# Stepwise replacements in a helical minibinder against the ribosomal protein uS19

The surface of uS19 covered by this binder is largely greasy, with a charged edge. uS19 is a protein of the small ribosomal subunit, and the binder is a 67-residue helical minibinder.

Target sequence, uS19: MPRSIKKGPFVDNHLIKKVEKAVAGNDKRPIKTWSRRSMIVPEMVGLTIAVHNGRLHVPVYVTENMVGYKLGEFAATRTFRGHSGDRKAKGAEESKASE

Starting binder sequence: QREELARQIAELAVQAYEEFGPDVDPEEYLEDAVETAFKILGIKSKREQRRLRKFFRKIFKENGILQ

This is the structural model for those sequences.
């Protein structure tokens, strides 16, 4: 009974079906998904997967170097401090000071 | 090589914005897209990050996503 665990890399079924369809049709349009936990597999290389980051679908262009990572690792998680270069620090310095 | 890939990524980000709706603030979308590009391209240098962000912004402006 392999139902308790999955062998090999985890990829959500609805995502892998979209990937297979896109590859078969040579469709380069972004694929929308919510599955941040799916592992990037070789079939995805060359596709753009728009991964939800809690707020919007961020385009993740899949390269060979990304195989084996999870999609969510490339889709920045949006929180109050989601901006890189956190220079506009309304109260953020107090937060960094662990207050 | 990396510059060529960065342009391709920026153009794909434009396409994804157009496909999944512009109900997201384009500045917020740009920030998320460029941070994702940093991870895809392995760019950790803040100088290179600024350069890439300016490049993405330019591409977004050329495609009418930013003013």
């Amino acid at each position: 009974m392999p139902r308790s665990i999955k062998k090999g890399p985890f990829v959500d079924n609805h995502l892998i079906k979209k990937v297979e369809k896109a590859v078969a049709g040579n469709d380069k349009r972004p694929i929308k998904t919510w599955s941040r936990r799916s592992m990037i597999v070789p079939e995805m290389v060359g596709l753009t997967i728009a991964v939800h980051n809690g707020r919007l679908h961020v385009p993740v262009y899949v390269t060979e170097n990304m195989v084996g990572y999870k999609l969510g690792e490339f889709a920045a998680t949006r929180t109050f401090r989601g901006h890189s270069g956190d220079r506009k620090a309304k109260g953020a310095e107090e937060s960094k000071a662990s207050e | 090589q990396r510059e060529e890939l960065a342009r391709q990524i920026a153009e794909l980000a434009v396409q994804a914005y157009e496909e999944f709706g512009p109900d997201v603030d384009p500045e917020e979308y740009l920030e998320d897209a460029v941070e994702t590009a940093f991870k895809i391209l392995g760019i950790k240098s803040k100088r290179e990050q600024r350069r890439l962000r300016k490049f993405f912004r330019k591409i977004f402006k050329e495609n009418g996503i930013l003013q």

On the target, Pro30, Ala50, Pro59, Val60 and Tyr61 formed the apolar centre of the site, with Met66 and Phe74 further along. Arg55 and Arg78 supplied positive charge, and Asn53 offered a polar group. Two binder helices covered this surface. In helix 1, Leu5, Ile9 and Leu12 lay against Tyr61, while Ala13, Ala16 and Phe20 covered the prolines and their neighbours. In helix 2, Glu28, Asp32 and Glu35 faced the arginines, and Thr36, Lys39 and Ile40 reached Phe74, Val60 and Met66. Helix 3 made no steady contact with the target.

The structures and outcomes described here are all computed; no experiment has tested them. Each step was compared with the running best, which changed only when a variant was predicted to surpass it.

## 1. Phe20Ile/Tyr29Phe/Glu31Asn

Phe20, late in helix 1, covered target Pro30, Lys32 and Ala50. Tyr29, in helix 2, rested on Leu56 and Pro59, and Glu31, also in helix 2, only grazed Arg78. The step replaced all three.

Phe20Ile/Tyr29Phe/Glu31Asn is expected to weaken binding greatly, so the starting design remained the running best. The model gave no reliable placement of the variant, and its new contacts cannot be read. One plausible factor is that isoleucine offers less surface than phenylalanine to Pro30 and Ala50, but the three effects cannot be separated.

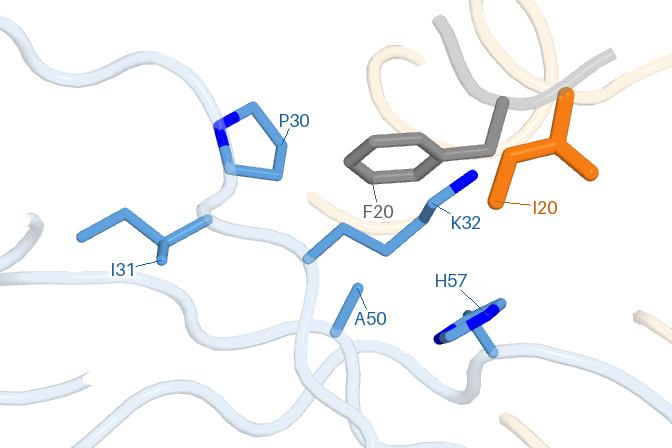
Phe20Ile, with the old side chain in gray, the new one in orange and target residues Pro30, Ile31, Lys32, Ala50 and His57 in blue; the variant is laid onto the earlier design's pose. Only one of the repeated predictions is pictured each time, with dashes for its possible hydrogen bonds; only those that persist from model to model count as bonds in the text.

## 2. Gln8Asp/Glu19Ala/Phe38Met

Gln8 and Glu19 sat in helix 1, the first just brushing target Tyr61 and the second lying against Arg29 and Pro30. Phe38, in helix 2, had no steady contact with the target.

The Gln8Asp/Glu19Ala/Phe38Met variant, set against the running best, is predicted to be an equivalent binder of the target, and it was not carried forward. None of the three new side chains held a steady target contact. Glu19 probably contributed little through its contacts at the rim, although compensation among the replacements cannot be excluded.

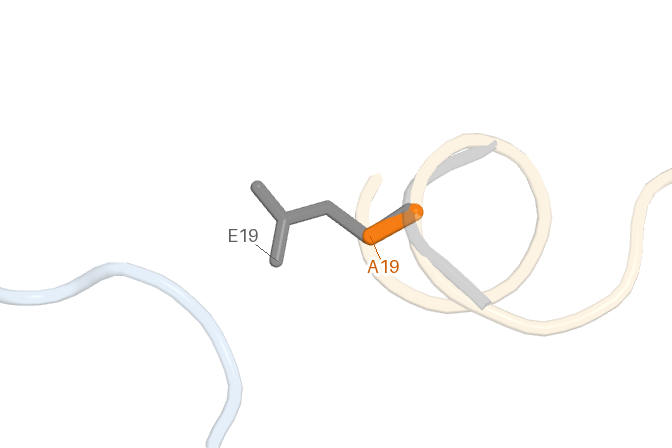
Glu19Ala, with the old binder laid onto the new pose; no target residue is close enough to be drawn.

## 3. Phe20Leu/Glu28Asp

Phe20 again covered target Pro30, Lys32 and Ala50. Glu28, near the start of helix 2, formed a salt bridge with Arg55. Leucine kept position 20 apolar, and aspartate kept the charge at 28 on a shorter side chain.

With Phe20Leu/Glu28Asp, the binder likely ranks far below the running best, which stayed unchanged. No dependable pose was obtained, so the fate of the salt bridge is unknown. Leucine lacks the aromatic ring of phenylalanine and aspartate has a shorter reach than glutamate; either change, or both, could have contributed.

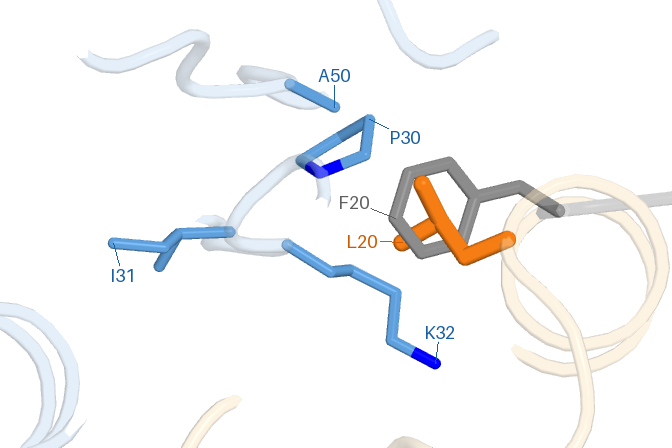
Phe20Leu, with target residues Pro30, Ile31, Lys32 and Ala50 drawn.

## 4. Thr36Val

Thr36, in the middle of helix 2, touched target Val58, Val60 and Phe74, and its side chain hydrogen-bonded to the backbone of Phe74. Valine is similar in size but cannot form that bond.

Thr36Val is expected to leave binding as is, and the running best was retained. Val36 stayed against Val58 and Val60 but lost Phe74 together with the hydrogen bond. Elsewhere, binder Asp32 gained a salt bridge with Arg55, while Glu19 lost Arg29. The apolar valine probably suits the two target valines well enough to offset the lost polar contact.

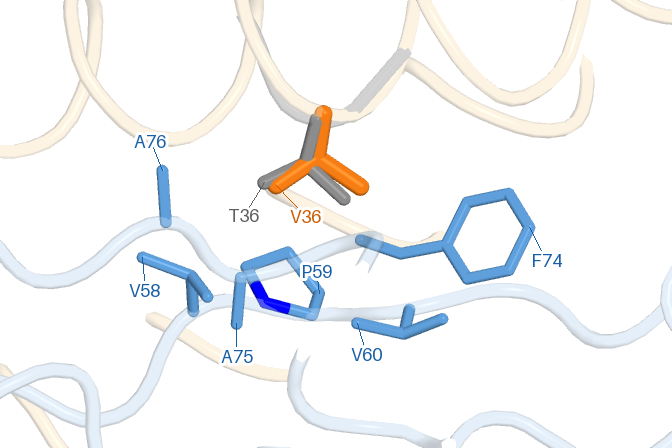
Thr36Val, with target residues Val58, Pro59, Val60, Phe74, Ala75 and Ala76 drawn.

## 5. Leu5Ala/Ala33Glu

Leu5, near the start of helix 1, lay against target Tyr61. Ala33, in helix 2, sat on Pro59. One replacement shortened an apolar side chain, and the other put a long, charged one in place of a small one.

The Leu5Ala/Ala33Glu variant, set against the running best, is predicted to be a much weaker binder of the target, and it was set aside. The model could not place it with confidence. A charged glutamate is a poor match for apolar Pro59, and alanine offers Tyr61 less surface than leucine, but the pair does not show which mattered more.

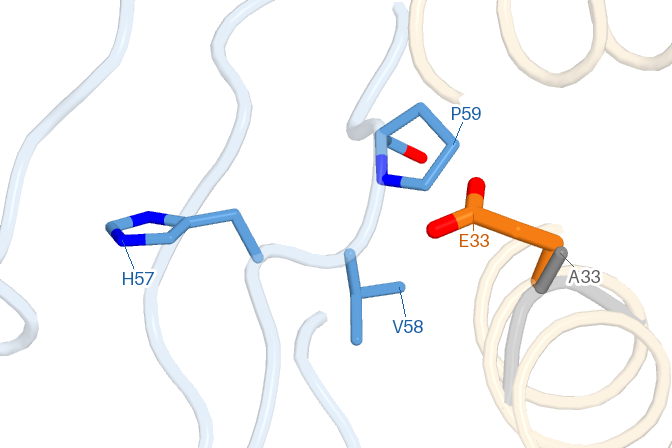
Ala33Glu, with the variant laid onto the earlier design's pose and target residues His57, Val58 and Pro59 drawn.

## 6. Ala13Ser/Glu31Arg/Ile40Leu

Ala13, in helix 1, touched target Pro59. In helix 2, Glu31 grazed Arg78, and Ile40 filled a patch formed by Val60, Tyr61 and Met66. The replacements introduced a small polar group, a reversed charge and a differently branched apolar side chain.

With Ala13Ser/Glu31Arg/Ile40Leu, the binder likely ranks far below the running best, which was kept. No interpretable interface came back. Placing a positive charge near Arg78 may have been unfavourable, but the other two replacements could equally have played a part.

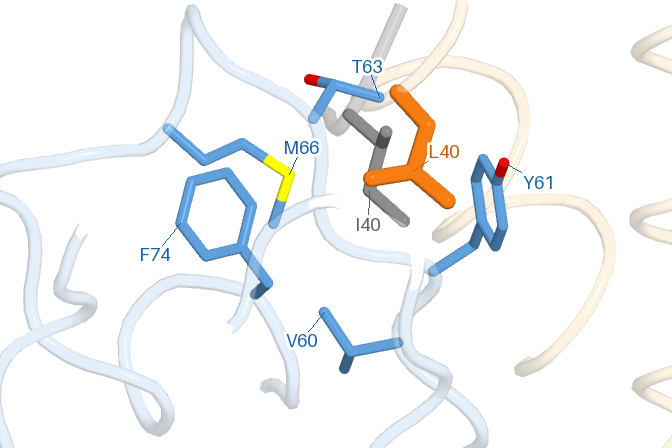
Ile40Leu, with target residues Val60, Tyr61, Thr63, Met66 and Phe74 drawn.

## 7. Val24Leu/Glu28Thr

Val24, in the loop between helices 1 and 2, touched target Leu56. Glu28 held its salt bridge with Arg55. Leucine enlarged the first side chain, and threonine removed the charge of the second.

Val24Leu/Glu28Thr is expected to weaken binding greatly, and the running best did not change. Leu24 still met Leu56, but Thr28 had no steady target contact. Ala13 also lost Pro59, and both Gln15 and Ala16 lost Pro30. The missing charge opposite Arg55 is a likely contributor, though the larger Leu24 was not tested alone.

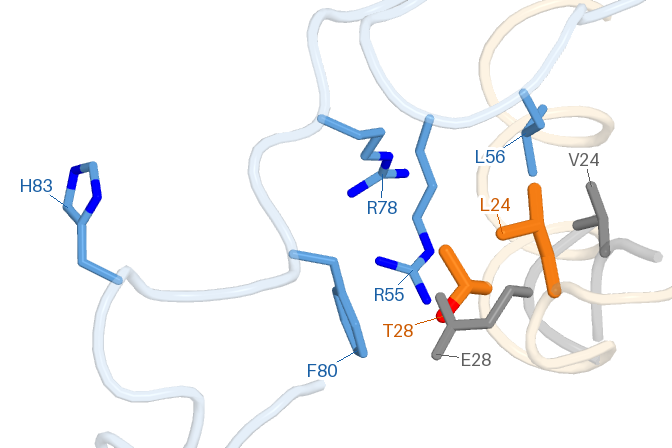
Val24Leu and Glu28Thr, with target residues Arg55, Leu56, Arg78, Phe80 and His83 drawn.

## 8. Asp32Glu/Lys39Leu

Asp32, in helix 2, hydrogen-bonded to target Asn53, formed a salt bridge with Arg78, and touched Leu56 and Val58. Lys39, further along the helix, rested on Phe74 and hydrogen-bonded through its side chain to the backbone of Glu73.

The Asp32Glu/Lys39Leu variant, set against the running best, is predicted to be an equivalent binder of the target, and it was not adopted. Glu32 kept only Leu56, and Leu39 kept Phe74 without the hydrogen bond. Binder Glu28 gained Leu56, while Glu19 lost Arg29. So many lost polar contacts would suggest a penalty, and the contacts do not explain its absence.

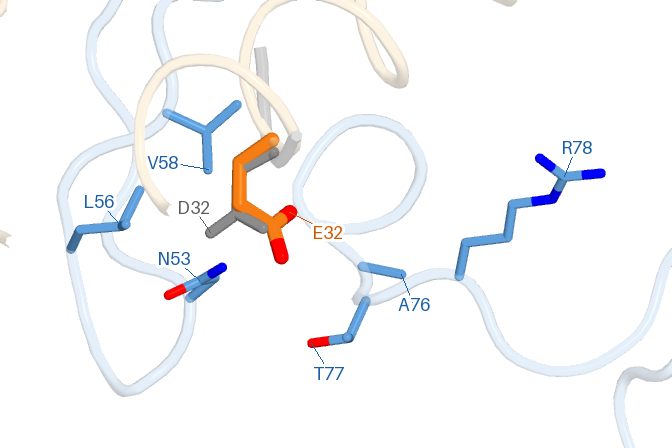
Asp32Glu, with target residues Asn53, Leu56, Val58, Ala76, Thr77 and Arg78 drawn.

## 9. Ala16Gly/Glu35Phe/Arg50Phe

Ala16, in helix 1, touched target Pro30 and Pro59. Glu35, in helix 2, formed a salt bridge with Arg78. Arg50, in helix 3, had no steady target contact.

With Ala16Gly/Glu35Phe/Arg50Phe, the binder likely ranks far below the running best, which stood. The variant had no trustworthy pose. Glycine removes the side chain facing the two prolines and is also known to loosen helices, while phenylalanine cannot replace the charge of Glu35. The result does not separate these possibilities.

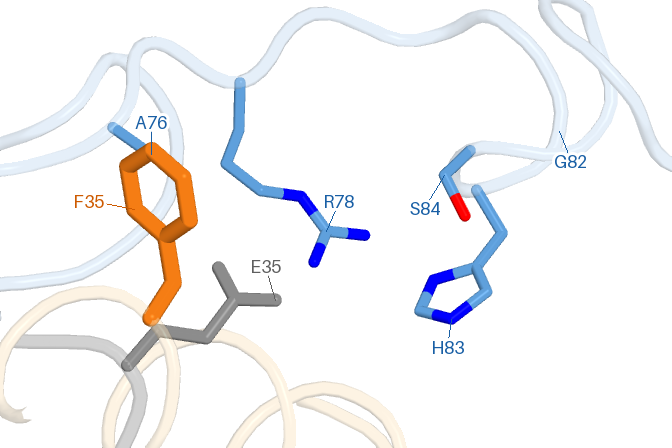
Glu35Phe, with target residues Ala76, Arg78, Gly82, His83 and Ser84 drawn.

## 10. Asp32Tyr/Ala33Val/Lys39Arg

All three positions lay in helix 2. Asp32 bonded to target Asn53 and Arg78, Ala33 sat on Pro59, and Lys39 served Phe74 and the backbone of Glu73. Two side chains grew, while arginine preserved the positive charge at 39.

Asp32Tyr/Ala33Val/Lys39Arg is expected to weaken binding greatly, and the running best was left as it stood. The new interface could not be resolved. Tyrosine lacks the negative charge that aspartate presented to Arg78, which may be part of the reason, as may the added bulk at 32 and 33.

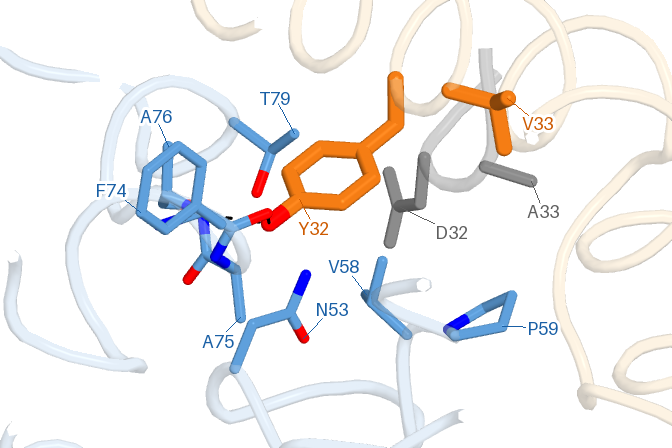
Asp32Tyr and Ala33Val, with target residues Asn53, Val58, Pro59, Phe74, Ala75, Ala76 and Thr79 drawn.

## 11. Phe20Asn/Val24Tyr/Asp32Ile

Phe20 covered target Pro30, Lys32 and Ala50; Val24 met Leu56; and Asp32 engaged Asn53 and Arg78 as well as Leu56 and Val58. Here an aromatic residue became polar, a small apolar residue became a large aromatic one, and an acid became apolar.

The Phe20Asn/Val24Tyr/Asp32Ile variant, set against the running best, is predicted to be a much weaker binder of the target, and it was not kept. No firm pose emerged. Polar asparagine is poorly suited to the apolar surface beneath Phe20, and isoleucine cannot pair with Arg78, but their shares remain unknown.

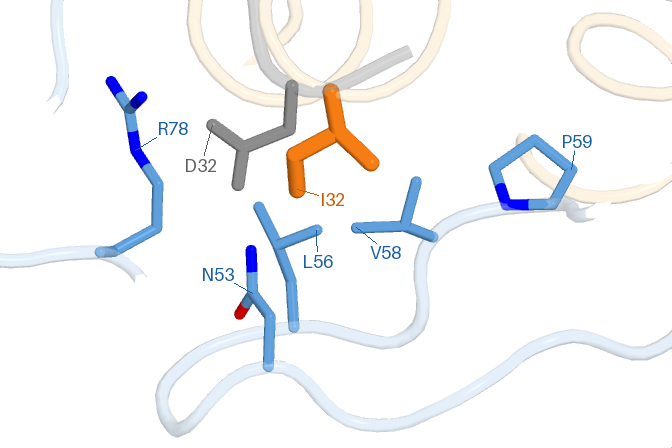
Asp32Ile, with the variant laid onto the earlier design's pose and target residues Asn53, Leu56, Val58, Pro59 and Arg78 drawn.

## 12. Gly21Asn

Gly21 sat in the loop just after helix 1 and made no steady contact with the target. Asparagine added a short polar side chain there.

With Gly21Asn, the binder likely ranks above the running best, and the variant took its place. Asn21 touched target His57, and its side chain hydrogen-bonded to the backbone of that residue. Glu19 lost Arg29 and Asp32 lost Val58. Since this was the only replacement, the predicted gain belongs to it, probably through the new polar contact.

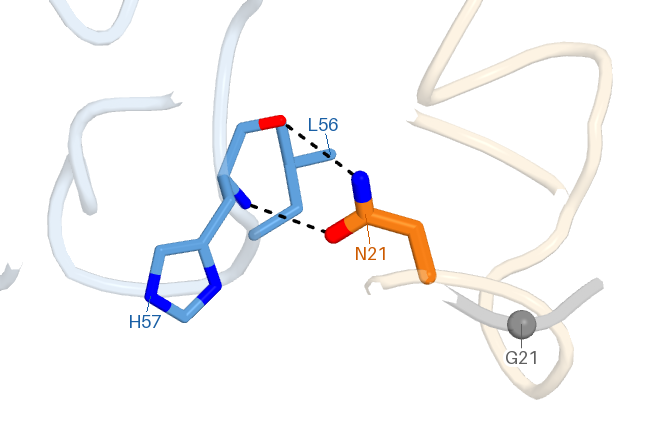
Gly21Asn, with target residues Leu56 and His57 drawn.

## 13. Glu19Leu

In the new running best, Glu19 only skimmed target Arg29 and Pro30 from its place in helix 1. Leucine exchanged its charge for an apolar side chain.

Glu19Leu is expected to leave binding as is, and the running best was retained. Leu19 made just a marginal contact with Pro30. With so little contact before or after, the chemistry of this side chain probably matters little.

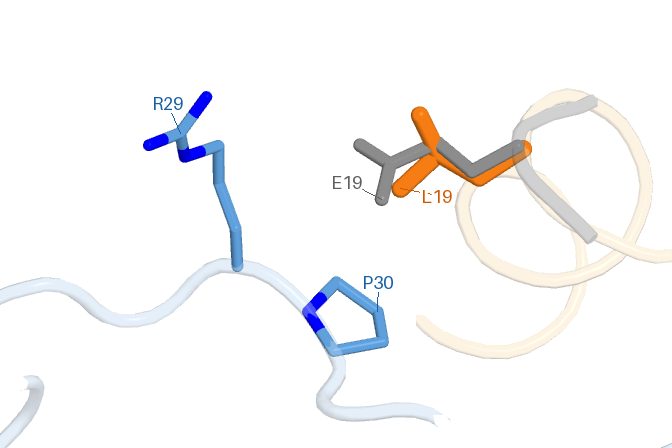
Glu19Leu, with target residues Arg29 and Pro30 drawn.

## 14. Leu5Ala/Leu12Phe/Thr36Asn

In helix 1, Leu5 touched target Tyr61, and Leu12 touched Thr48 and Tyr61. In helix 2, Thr36 lay against Val58, Val60 and Phe74 and hydrogen-bonded to the backbone of Phe74.

The Leu5Ala/Leu12Phe/Thr36Asn variant, set against the running best, is predicted to be a weaker binder of the target, and it was dropped. Ala5 had no steady contact. Phe12 added Lys28 to its earlier partners, and Asn36 kept its hydrogen bond but, of its apolar contacts, only Val60. Binder Phe20 gained His57 and Glu28 gained Leu56, while Gln8 lost Tyr61 and Ile40 lost Val60. The reduced apolar cover probably outweighed the gains, though no single replacement can be blamed.

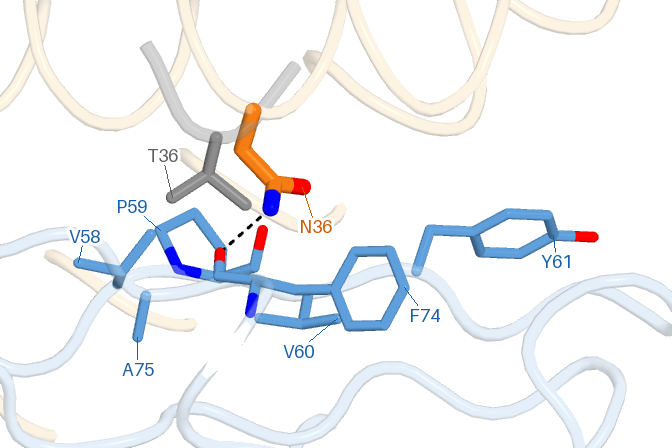
Thr36Asn, with target residues Val58, Pro59, Val60, Tyr61, Phe74 and Ala75 drawn.

## 15. Glu11Leu/Ala16Val/Lys44Arg

Ala16, in helix 1, touched target Pro30. Glu11, in the same helix, and Lys44, in the loop after helix 2, had no steady target contact.

With Glu11Leu/Ala16Val/Lys44Arg, the binder likely ranks above the running best, and all three replacements were carried forward. Val16 reached Pro30, Ala50 and Pro59, while Leu11 and Arg44 still made no steady contact. Phe20 lost Ile31. The larger apolar side chain at 16 is a reasonable explanation, but contributions from the other two were not ruled out.

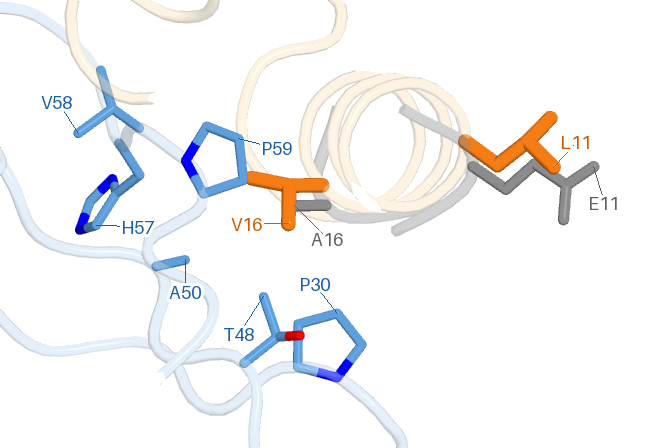
Glu11Leu and Ala16Val, with target residues Pro30, Thr48, Ala50, His57, Val58 and Pro59 drawn.

## 16. Val16Gly/Glu28Ser

Val16 now covered target Pro30, Ala50 and Pro59, and Glu28 kept its salt bridge with Arg55. Glycine removed the first side chain entirely, and serine replaced the second with a short, uncharged one.

Val16Gly/Glu28Ser is expected to weaken binding greatly, so the running best held. The model offered no secure pose. Lost apolar surface at 16 and lost charge at 28 are both plausible causes, and the step does not divide the effect between them.

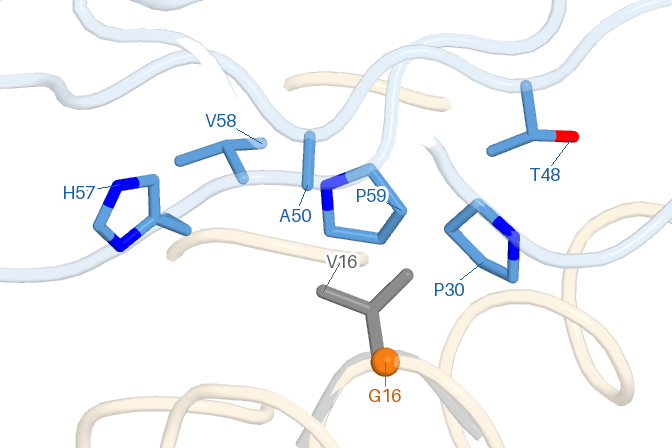
Val16Gly, with target residues Pro30, Thr48, Ala50, His57, Val58 and Pro59 drawn.

## 17. Glu35Arg/Lys39Arg

Both positions lay in helix 2. In the running best, Glu35 no longer held a steady target contact, whereas Lys39 rested on target Phe74 and hydrogen-bonded to the backbone of Glu73.

The Glu35Arg/Lys39Arg variant, set against the running best, is predicted to be a stronger binder of the target, and it became the new running best. Arg35 touched Arg78 and hydrogen-bonded through its side chain to the backbone of Thr77. Arg39 kept the earlier contacts and added Ala76, while Thr36 gained a hydrogen bond to the backbone of Ala76. The long, polar arginines probably suit the exposed backbone here, although their separate effects are unknown.

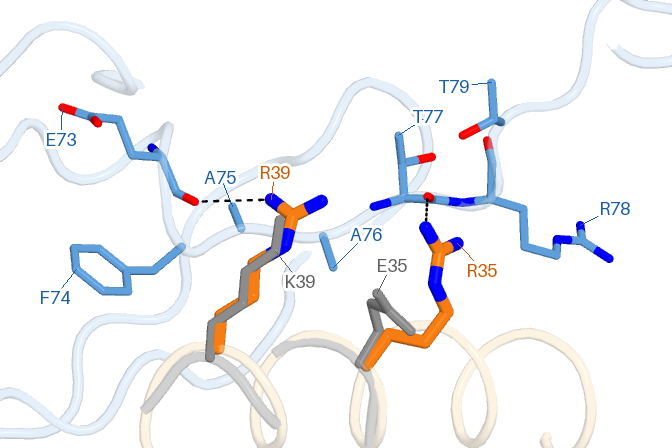
Glu35Arg and Lys39Arg, with target residues Glu73, Phe74, Ala75, Ala76, Thr77, Arg78 and Thr79 drawn.

## The overall best design

The variant from step 17 was the overall best, and it is predicted to bind far better than the starting design. It carries Glu11Leu, Ala16Val, Gly21Asn, Glu35Arg, Lys39Arg and Lys44Arg.

Final binder sequence: QREELARQIALLAVQVYEEFNPDVDPEEYLEDAVRTAFRILGIRSKREQRRLRKFFRKIFKENGILQ

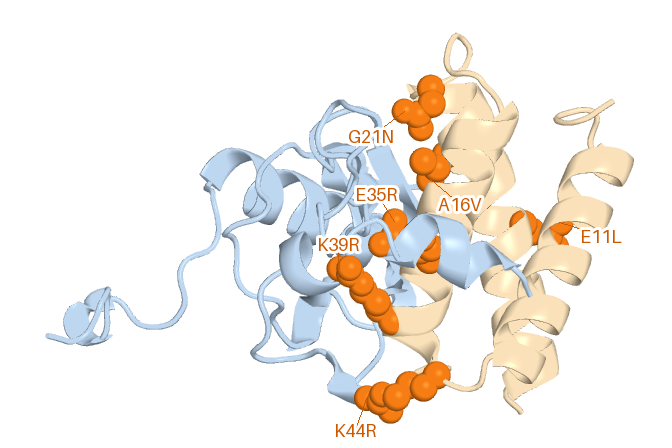
The whole final complex, with the target in pale blue, the binder in pale orange and the side chains that differ from the start as orange spheres.

## What this target wants from a binder

The predictions favor an apolar face on helix 1. Leu5, Ile9 and Leu12 cover target Tyr61, and both steps that shortened Leu5 were predicted to weaken binding, though always with other replacements. Position 16 appears to want a modest apolar side chain: valine accompanied a gain, and glycine accompanied large losses. Phenylalanine is the safest choice at 20, since isoleucine, leucine and asparagine all appeared in much weaker variants, again never alone.

The clearest single lesson is Asn21, whose side chain reaches the backbone of His57. Position 19 tolerates change, so it offers little leverage.

On helix 2, the predictions favor keeping Glu28 opposite Arg55; aspartate, threonine and serine there all came with large predicted losses, in combination. An acid at 32 looks prudent, because glutamate was tolerated while tyrosine and isoleucine were not, each in company. Ala33 is best kept small and uncharged. Position 36 accepts threonine or valine. Arginines at 35 and 39 together suit the Glu73–Arg78 stretch, but arginine at 39 did not rescue the variant with Asp32Tyr and Ala33Val.

The main things to avoid are polar or shortened side chains over the apolar centre, loss of the acid facing Arg55, and charge or added bulk against Pro59 at position 33.